Biochemist: The target is a pentatricopeptide repeat-containing protein from Phaseolus angularis: MSNKQKIHLHCHSRPPSPDHDNVHNSVSQFRSMFHMRPLPSIYQFGQILGSLTRMKHYSTTTSLFKQMELKGIQSNLVILNIVIYCFWSLS

The starting design is a 64-residue minibinder: MNKEEVLKYMEKAKKKAPKNPVMKKIIEEYYNRIASQSSEEEIEKSLNEFAEKLLKAIEEEEKQ

In silico complex, binder last:
């Protein structure tokens, strides 16, 4: 049990649906969004990053965020708040 | 090393904060606090507080 889970992650009521498949689907969706034209809204990117963080996939979240940065996609305060938590939670 | 990344992204958050000074003050307060802390336990507690306060401030601004 890690105190890292209490930042941002308010998800004690998480449904059991997010299995292995849900994580893979989220990553695949996030990466495919880079190729969409027009680009999805920043809120759509944030929803996926938030979901991955609630599932404690911190390294995956920071990796996808860095890919966003490399592609010039600007983030917002919600995403930055998520990423700050993820960078600390990596050990 | 993680502290350095945390502080880097807190600075980015301050630049993106709306002109409302409440969010900027929260970010500045916790940046200075975390920068001065060396205990992992203290820093983690401060980060938990920061994340919660910032999210609450974002939600309050959207409500108005």
């Amino acid at each position: 049990m890690s105190n890292k889970q209490k930042i941002h992650l308010h998800c004690h009521s998480r449904p059991p649906s997010p299995d292995h498949d849900n994580v893979h689907n989220s990553v695949s969706q996030f990466r495919s969004m880079f190729h969409m034209r027009p680009l999805p809204s920043i809120y759509q990117f944030g929803q996926i990053l938030g979901s991955l963080t609630r599932m404690k996939h911190y390294s995956t979240t920071t990796s996808l965020f860095k890919q966003m940065e490399l592609k010039g996609i600007q983030s917002n305060l919600v995403i930055l708040n998520i990423v700050i938590y993820c960078f600390w939670s990596l050990s | 090393m993680n502290k350095e990344e945390v502080l880097k992204y807190m600075e980015k958050a301050k630049k993106k904060a709306p002109k409302n000074p409440v969010m900027k003050k929260i970010i500045e307060e916790y940046y200075n606090r975390i920068a001065s802390q060396s205990s992992e336990e203290e820093i983690e507690k401060s980060l938990n507080e920061f994340a919660e306060k910032l999210l609450k401030a974002i939600e309050e601004e959207e409500k108005q």

Where do they meet?

Structural biologist: The binder's first and third helices cover a largely helical patch of the target, from Phe65 to Trp88. It offers hydrophobic side chains such as Leu77, Leu80, Ile84 and Phe87, alongside charged Lys66 and Glu69 and polar Asn81. All structures and binding effects here are computed predictions, not measurements.

Biochemist: Would Asn2→His make the binder better?

Structural biologist: Probably not; it looks unchanged. Asn2, at the start of the first helix, hydrogen-bonds to the target's Phe87 backbone and rests against Trp88. Histidine trades these for contact with Ser91, so that hydrogen bond seems dispensable. Asn2 stays.

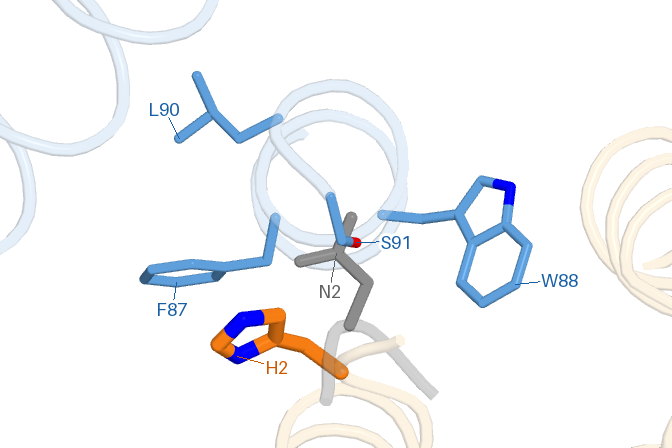
Asn2→His near target Phe87, Trp88 and Ser91, with the old side chain gray, the new one orange and target residues blue. Throughout, dashed lines are the polar contacts of just the one model drawn; a bond that most other predictions lack is treated as absent in the text.

Biochemist: Does Lys3→Asn + Ala51→Ser give a better or a worse binder?

Structural biologist: A far worse one, by prediction, with no reliable placement on the target. Lys3 only grazes the target's Trp88, while Ala51, in the third helix, hydrogen-bonds through its backbone to Asn81. Either substitution could be responsible.

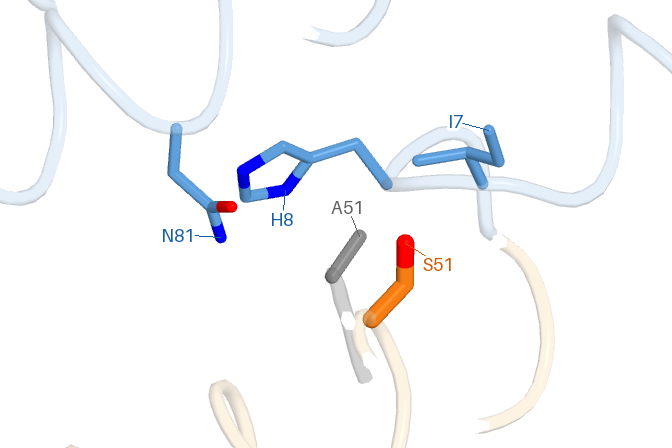
Ala51→Ser laid onto the earlier pose, near target Ile7, His8 and Asn81.

Biochemist: Can Lys16→Leu be regarded as beneficial for engaging the target?

Structural biologist: Yes, the predicted benefit is large. Lys16, at the end of the first helix, hydrogen-bonds to the target's Ser75 backbone and touches Leu80. Leucine gives up that bond and nestles against Asn76, Leu77 and Leu80. This leucine-lined corner apparently prefers a hydrophobic partner to a charged one. The mutant becomes the working design.

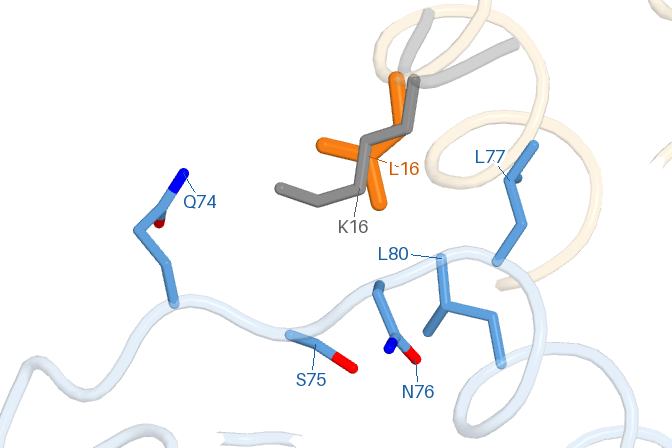
Lys16→Leu beside target Ser75, Asn76, Leu77 and Leu80.

Biochemist: Give me a call on Lys12→Met + Ala51→Gln: keep, cut, or indifferent?

Structural biologist: Cut; predicted binding worsens sharply. Methionine cannot make Lys12's salt bridge to the target's Glu69, and merely brushes Glu69 and Leu80. Gln51 lies against Asn81, but the backbone hydrogen bond is gone. Both losses could matter, and this mutant cannot separate them.

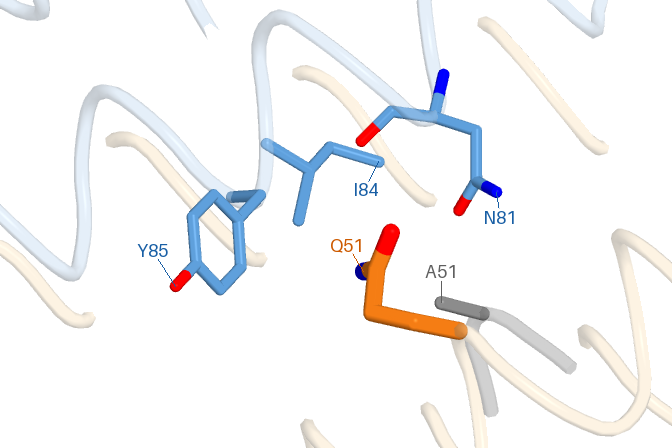
Ala51→Gln near target Asn81, Ile84 and Tyr85.

Biochemist: Would Asn2→Arg improve the binder?

Structural biologist: Probably, yes. In the working design, Asn2 simply rests against the target's Phe87 and Ser91. Arginine lies on Trp88 and hydrogen-bonds to its backbone. Its length plausibly lets it cover the ring while delivering a donor to the carbonyl. Arg2 joins the working design.

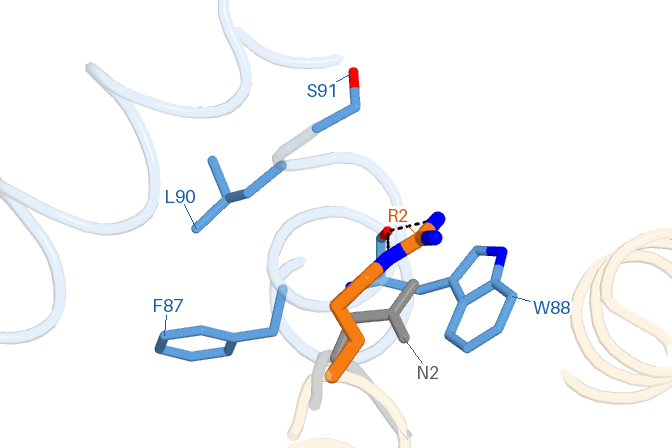
Asn2→Arg near target Phe87, Trp88 and Ser91.

Biochemist: Is the binder better or worse with Leu47→Met + Ala51→Ile?

Structural biologist: Much worse in the prediction, which finds no convincing complex. Leu47 normally sits against the target's Trp88, and Ala51 beside Asn81. Flexible methionine might hold the ring less well, or branched isoleucine might crowd Asn81; neither is tested alone.

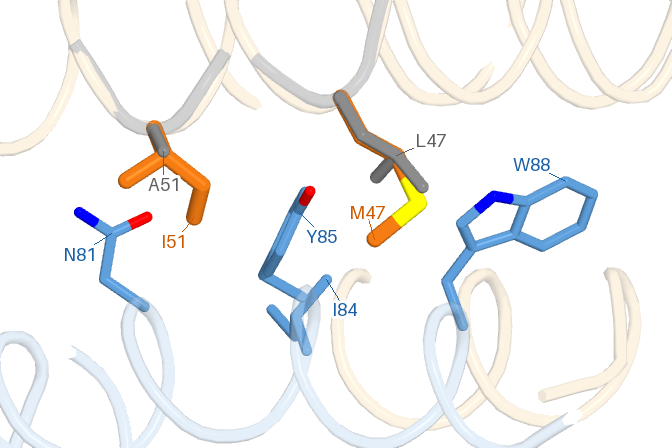
Leu47→Met + Ala51→Ile laid onto the earlier pose, near target Asn81, Ile84, Tyr85 and Trp88.

Biochemist: Can Val6→Leu count as beneficial?

Structural biologist: No, it is predicted to be severely detrimental. Val6, in the first helix, touches the target's Trp88, and with leucine the binder has no dependable docking position. Both are hydrophobic, so I infer that shape matters here, with little room for a longer side chain.

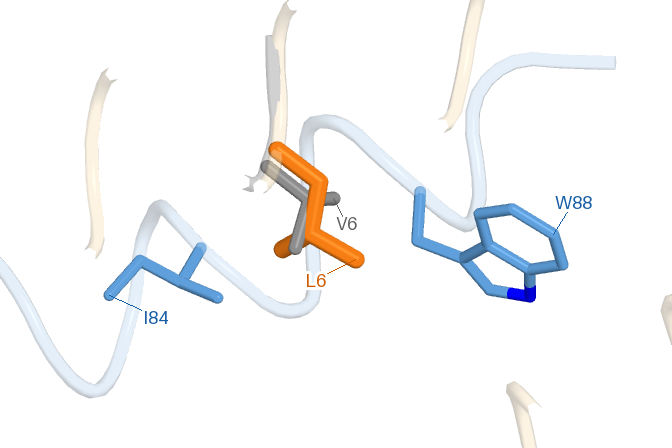
Val6→Leu laid onto the earlier pose, near target Ile84 and Trp88.

Biochemist: Keep, cut, or indifferent on Arg2→Met?

Structural biologist: Cut; computed binding falls steeply. Methionine loses both of arginine's interactions with the target's Trp88 and only skims Ser91. The binder's Glu5 also loses its salt bridge to Lys66, and Tyr9 its packing against Glu69. Since asparagine and histidine are tolerated, this position seems to want a polar end, and length alone is not enough.

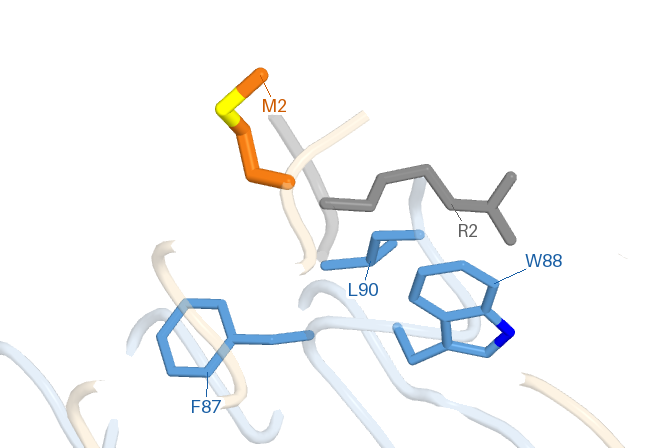
Arg2→Met near target Phe87, Trp88 and Leu90.

Biochemist: Would Glu44→Phe + Ala51→Pro make a better binder?

Structural biologist: Probably not; it looks far worse, with no trustworthy bound arrangement. Phenylalanine cannot make Glu44's hydrogen bonds to the target's Tyr85 and Trp88, and proline may kink the third helix where it meets Asn81. The blame cannot be divided.

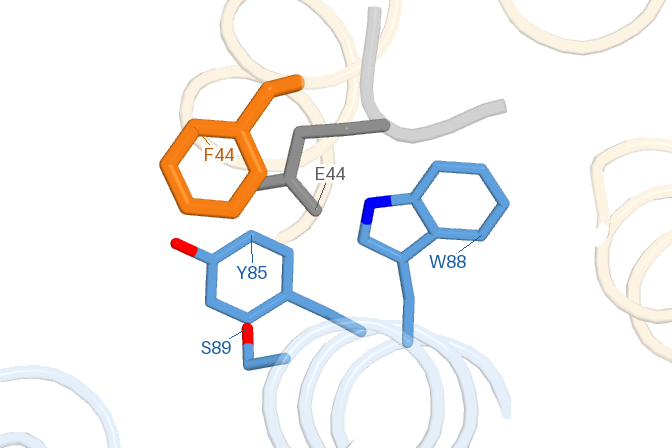
Glu44→Phe near target Tyr85, Trp88 and Ser89.

Biochemist: Does Tyr9→Leu leave the binder better or worse?

Structural biologist: Neither; predicted binding stays comparable. Tyr9, midway along the first helix, contacts the target's Phe65, Ile84 and Phe87 and hydrogen-bonds to Glu69. Leucine keeps the hydrophobic partners but loses Glu69. The Glu5 salt bridge to Lys66 and the binder's Met10 contact with Ile84 also go, suggesting that covering the hydrophobic patch is what counts. Tyr9 stays.

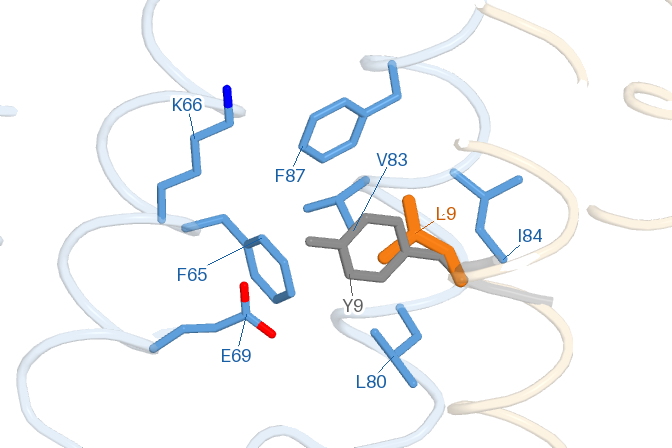
Tyr9→Leu among target Phe65, Glu69, Ile84 and Phe87.

Biochemist: Is Glu40→Lys + Ile43→Ala beneficial for engaging the target?

Structural biologist: No, it is expected to be very harmful, and the binder's placement becomes uncertain. Both original residues, early in the third helix, lean on the target's Trp88. Shrinking Ile43 may uncover the ring, but the accompanying charge reversal could matter as much.

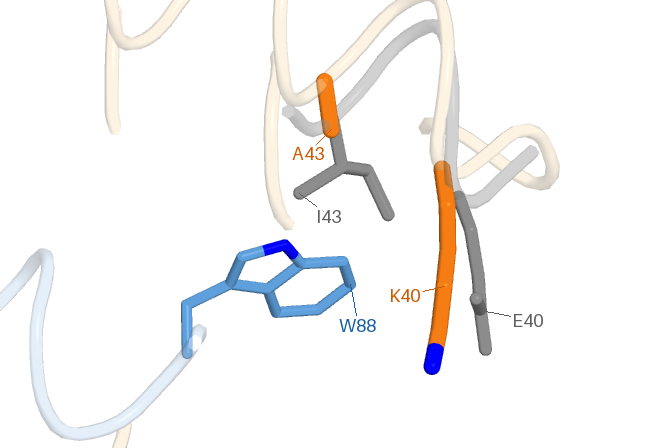
Glu40→Lys + Ile43→Ala laid onto the earlier pose, beside target Trp88.

Biochemist: What is your call on Lys3→Tyr?

Structural biologist: Cut; modelled binding is far worse. Lys3 hardly reaches the target's Trp88, and tyrosine hardly reaches Ser91, yet the whole binder shifts. Its Phe50 gains contact with Ile84, while Arg2 and Glu40 lose hold of Trp88. That loss may explain the drop, though the faint contacts at position 3 don't explain the shift.

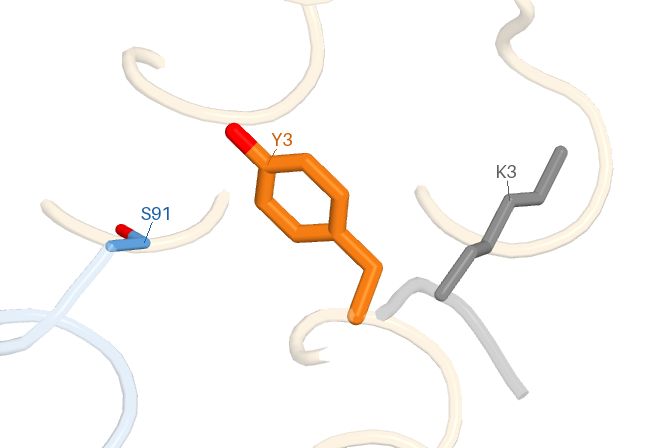
Lys3→Tyr near target Ser91, with the old binder laid onto the new pose.

Biochemist: Would Phe50→His help?

Structural biologist: Probably not; it looks much worse. Phe50, in the third helix, lightly touches the target's Asn81 and Ile84. Histidine retains only the glancing Asn81 contact, and the binder's Tyr9 stops packing against Glu69. These changes seem too small for the penalty; perhaps phenylalanine supports the binder's own core.

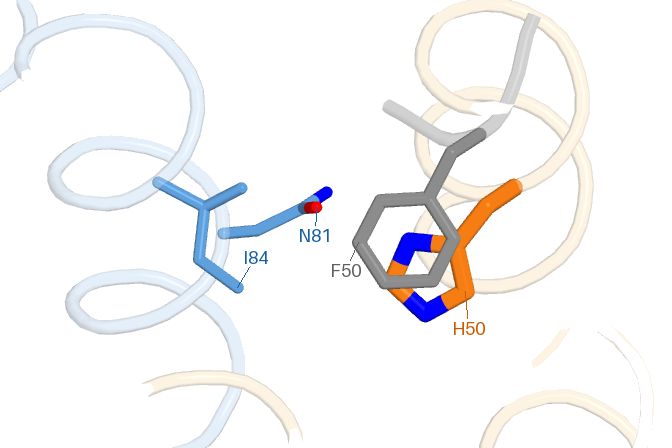
Phe50→His near target Asn81 and Ile84.

Biochemist: Better or worse with Val6→Asp?

Structural biologist: Far worse, as predicted binding goes, with no credible docked structure. Aspartate is close to valine in size but would put a charge against the target's Trp88, a likely cost. Taken with leucine, this suggests the position needs to be both compact and nonpolar.

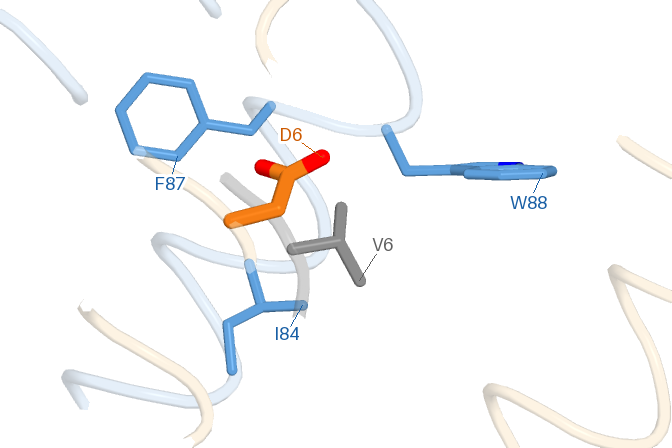
Val6→Asp near target Ile84, Phe87 and Trp88.

Biochemist: Can Leu16→Ile + Leu55→Gln be considered beneficial?

Structural biologist: Yes, the prediction improves. Ile16 meets the same target residues as leucine, Asn76, Leu77 and Leu80, and position 55 in the third helix just grazes Asn81 either way. Isoleucine might fit more snugly, or glutamine might suit a polar edge, but the contacts don't reveal which helps. Both enter the working design.

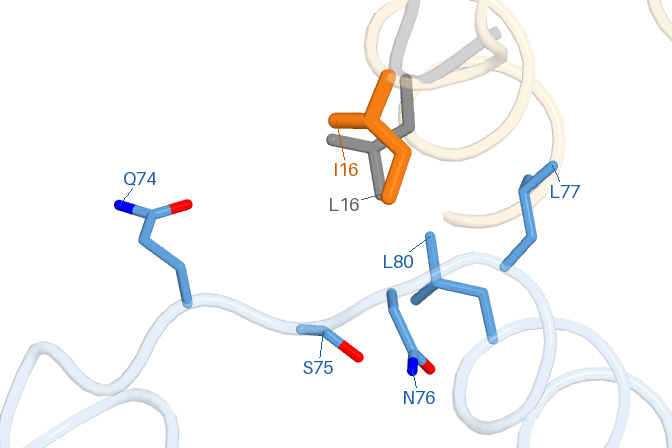
Leu16→Ile beside target Asn76, Leu77 and Leu80.

Biochemist: Glu44→Gln: keep, cut, or indifferent?

Structural biologist: Indifferent; predicted binding is flat. Glutamine keeps the hydrogen bond to the target's Trp88 and drops the one to Tyr85, while the binder's Phe50 settles against Ile84. The negative charge therefore seems unnecessary. Glu44 stays.

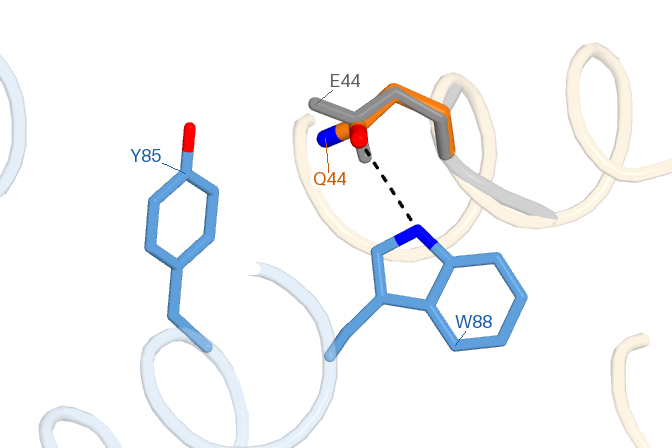
Glu44→Gln near target Tyr85 and Trp88, with the old binder laid onto the new pose.

Biochemist: Would Asn20→Leu make the binder better?

Structural biologist: Probably not; it looks about the same. Position 20 lies in a binder loop, where neither side chain makes lasting contact with the target, so the added hydrophobic surface presumably has no partner. Asn20 stays.

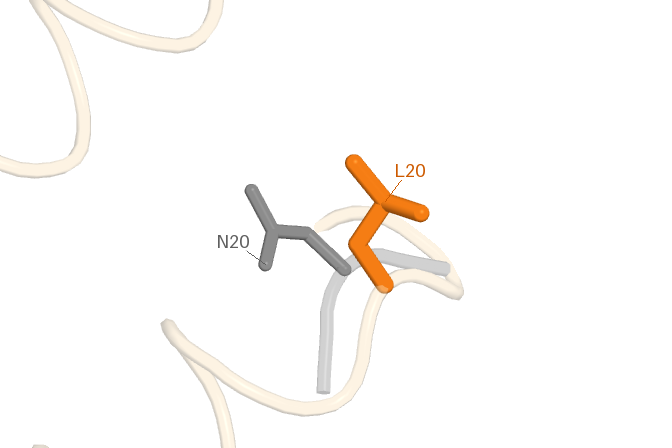
Asn20→Leu, with no target residue close enough to draw.

Biochemist: Which design comes out best overall?

Structural biologist: The one carrying Asn2→Arg + Lys16→Ile + Leu55→Gln, which has a confidently modelled interface and is predicted to bind far better than the start: MRKEEVLKYMEKAKKIAPKNPVMKKIIEEYYNRIASQSSEEEIEKSLNEFAEKLQKAIEEEEKQ

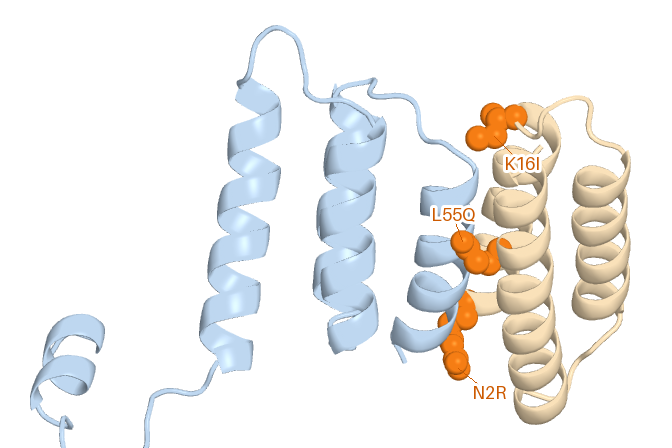
The final complex, target pale blue and binder pale orange, with side chains that differ from the start as orange spheres.

Biochemist: So what does this target want from a binder?

Structural biologist: The predictions favor hydrophobic cover along the site, with a close fit around the target's Trp88. The binder surrounds that ring with Arg2, Val6, Glu40, Ile43, Glu44 and Leu47. Arginine does best of the residues tried at position 2, position 6 wants compact valine, and position 44 accepts glutamate or glutamine as a hydrogen-bonding partner.

In the middle, tyrosine or leucine at binder position 9 covers the target's Phe65, Ile84 and Phe87. At the far end, position 16 wants leucine or isoleucine against the target's Leu77 and Leu80; replacing lysine there brings the largest predicted gain.

The predictions argue against methionine at binder position 2, leucine or aspartate at 6, and replacing Lys3 with tyrosine or Phe50 with histidine, although those two scarcely touch the target. They also favor leaving Lys12, Glu40, Ile43, Leu47 and Ala51 alone, with less certainty because these change only in pairs. Every mutant that replaces Ala51 fares far worse, so a small alanine beside the target's Asn81 is the cautious choice.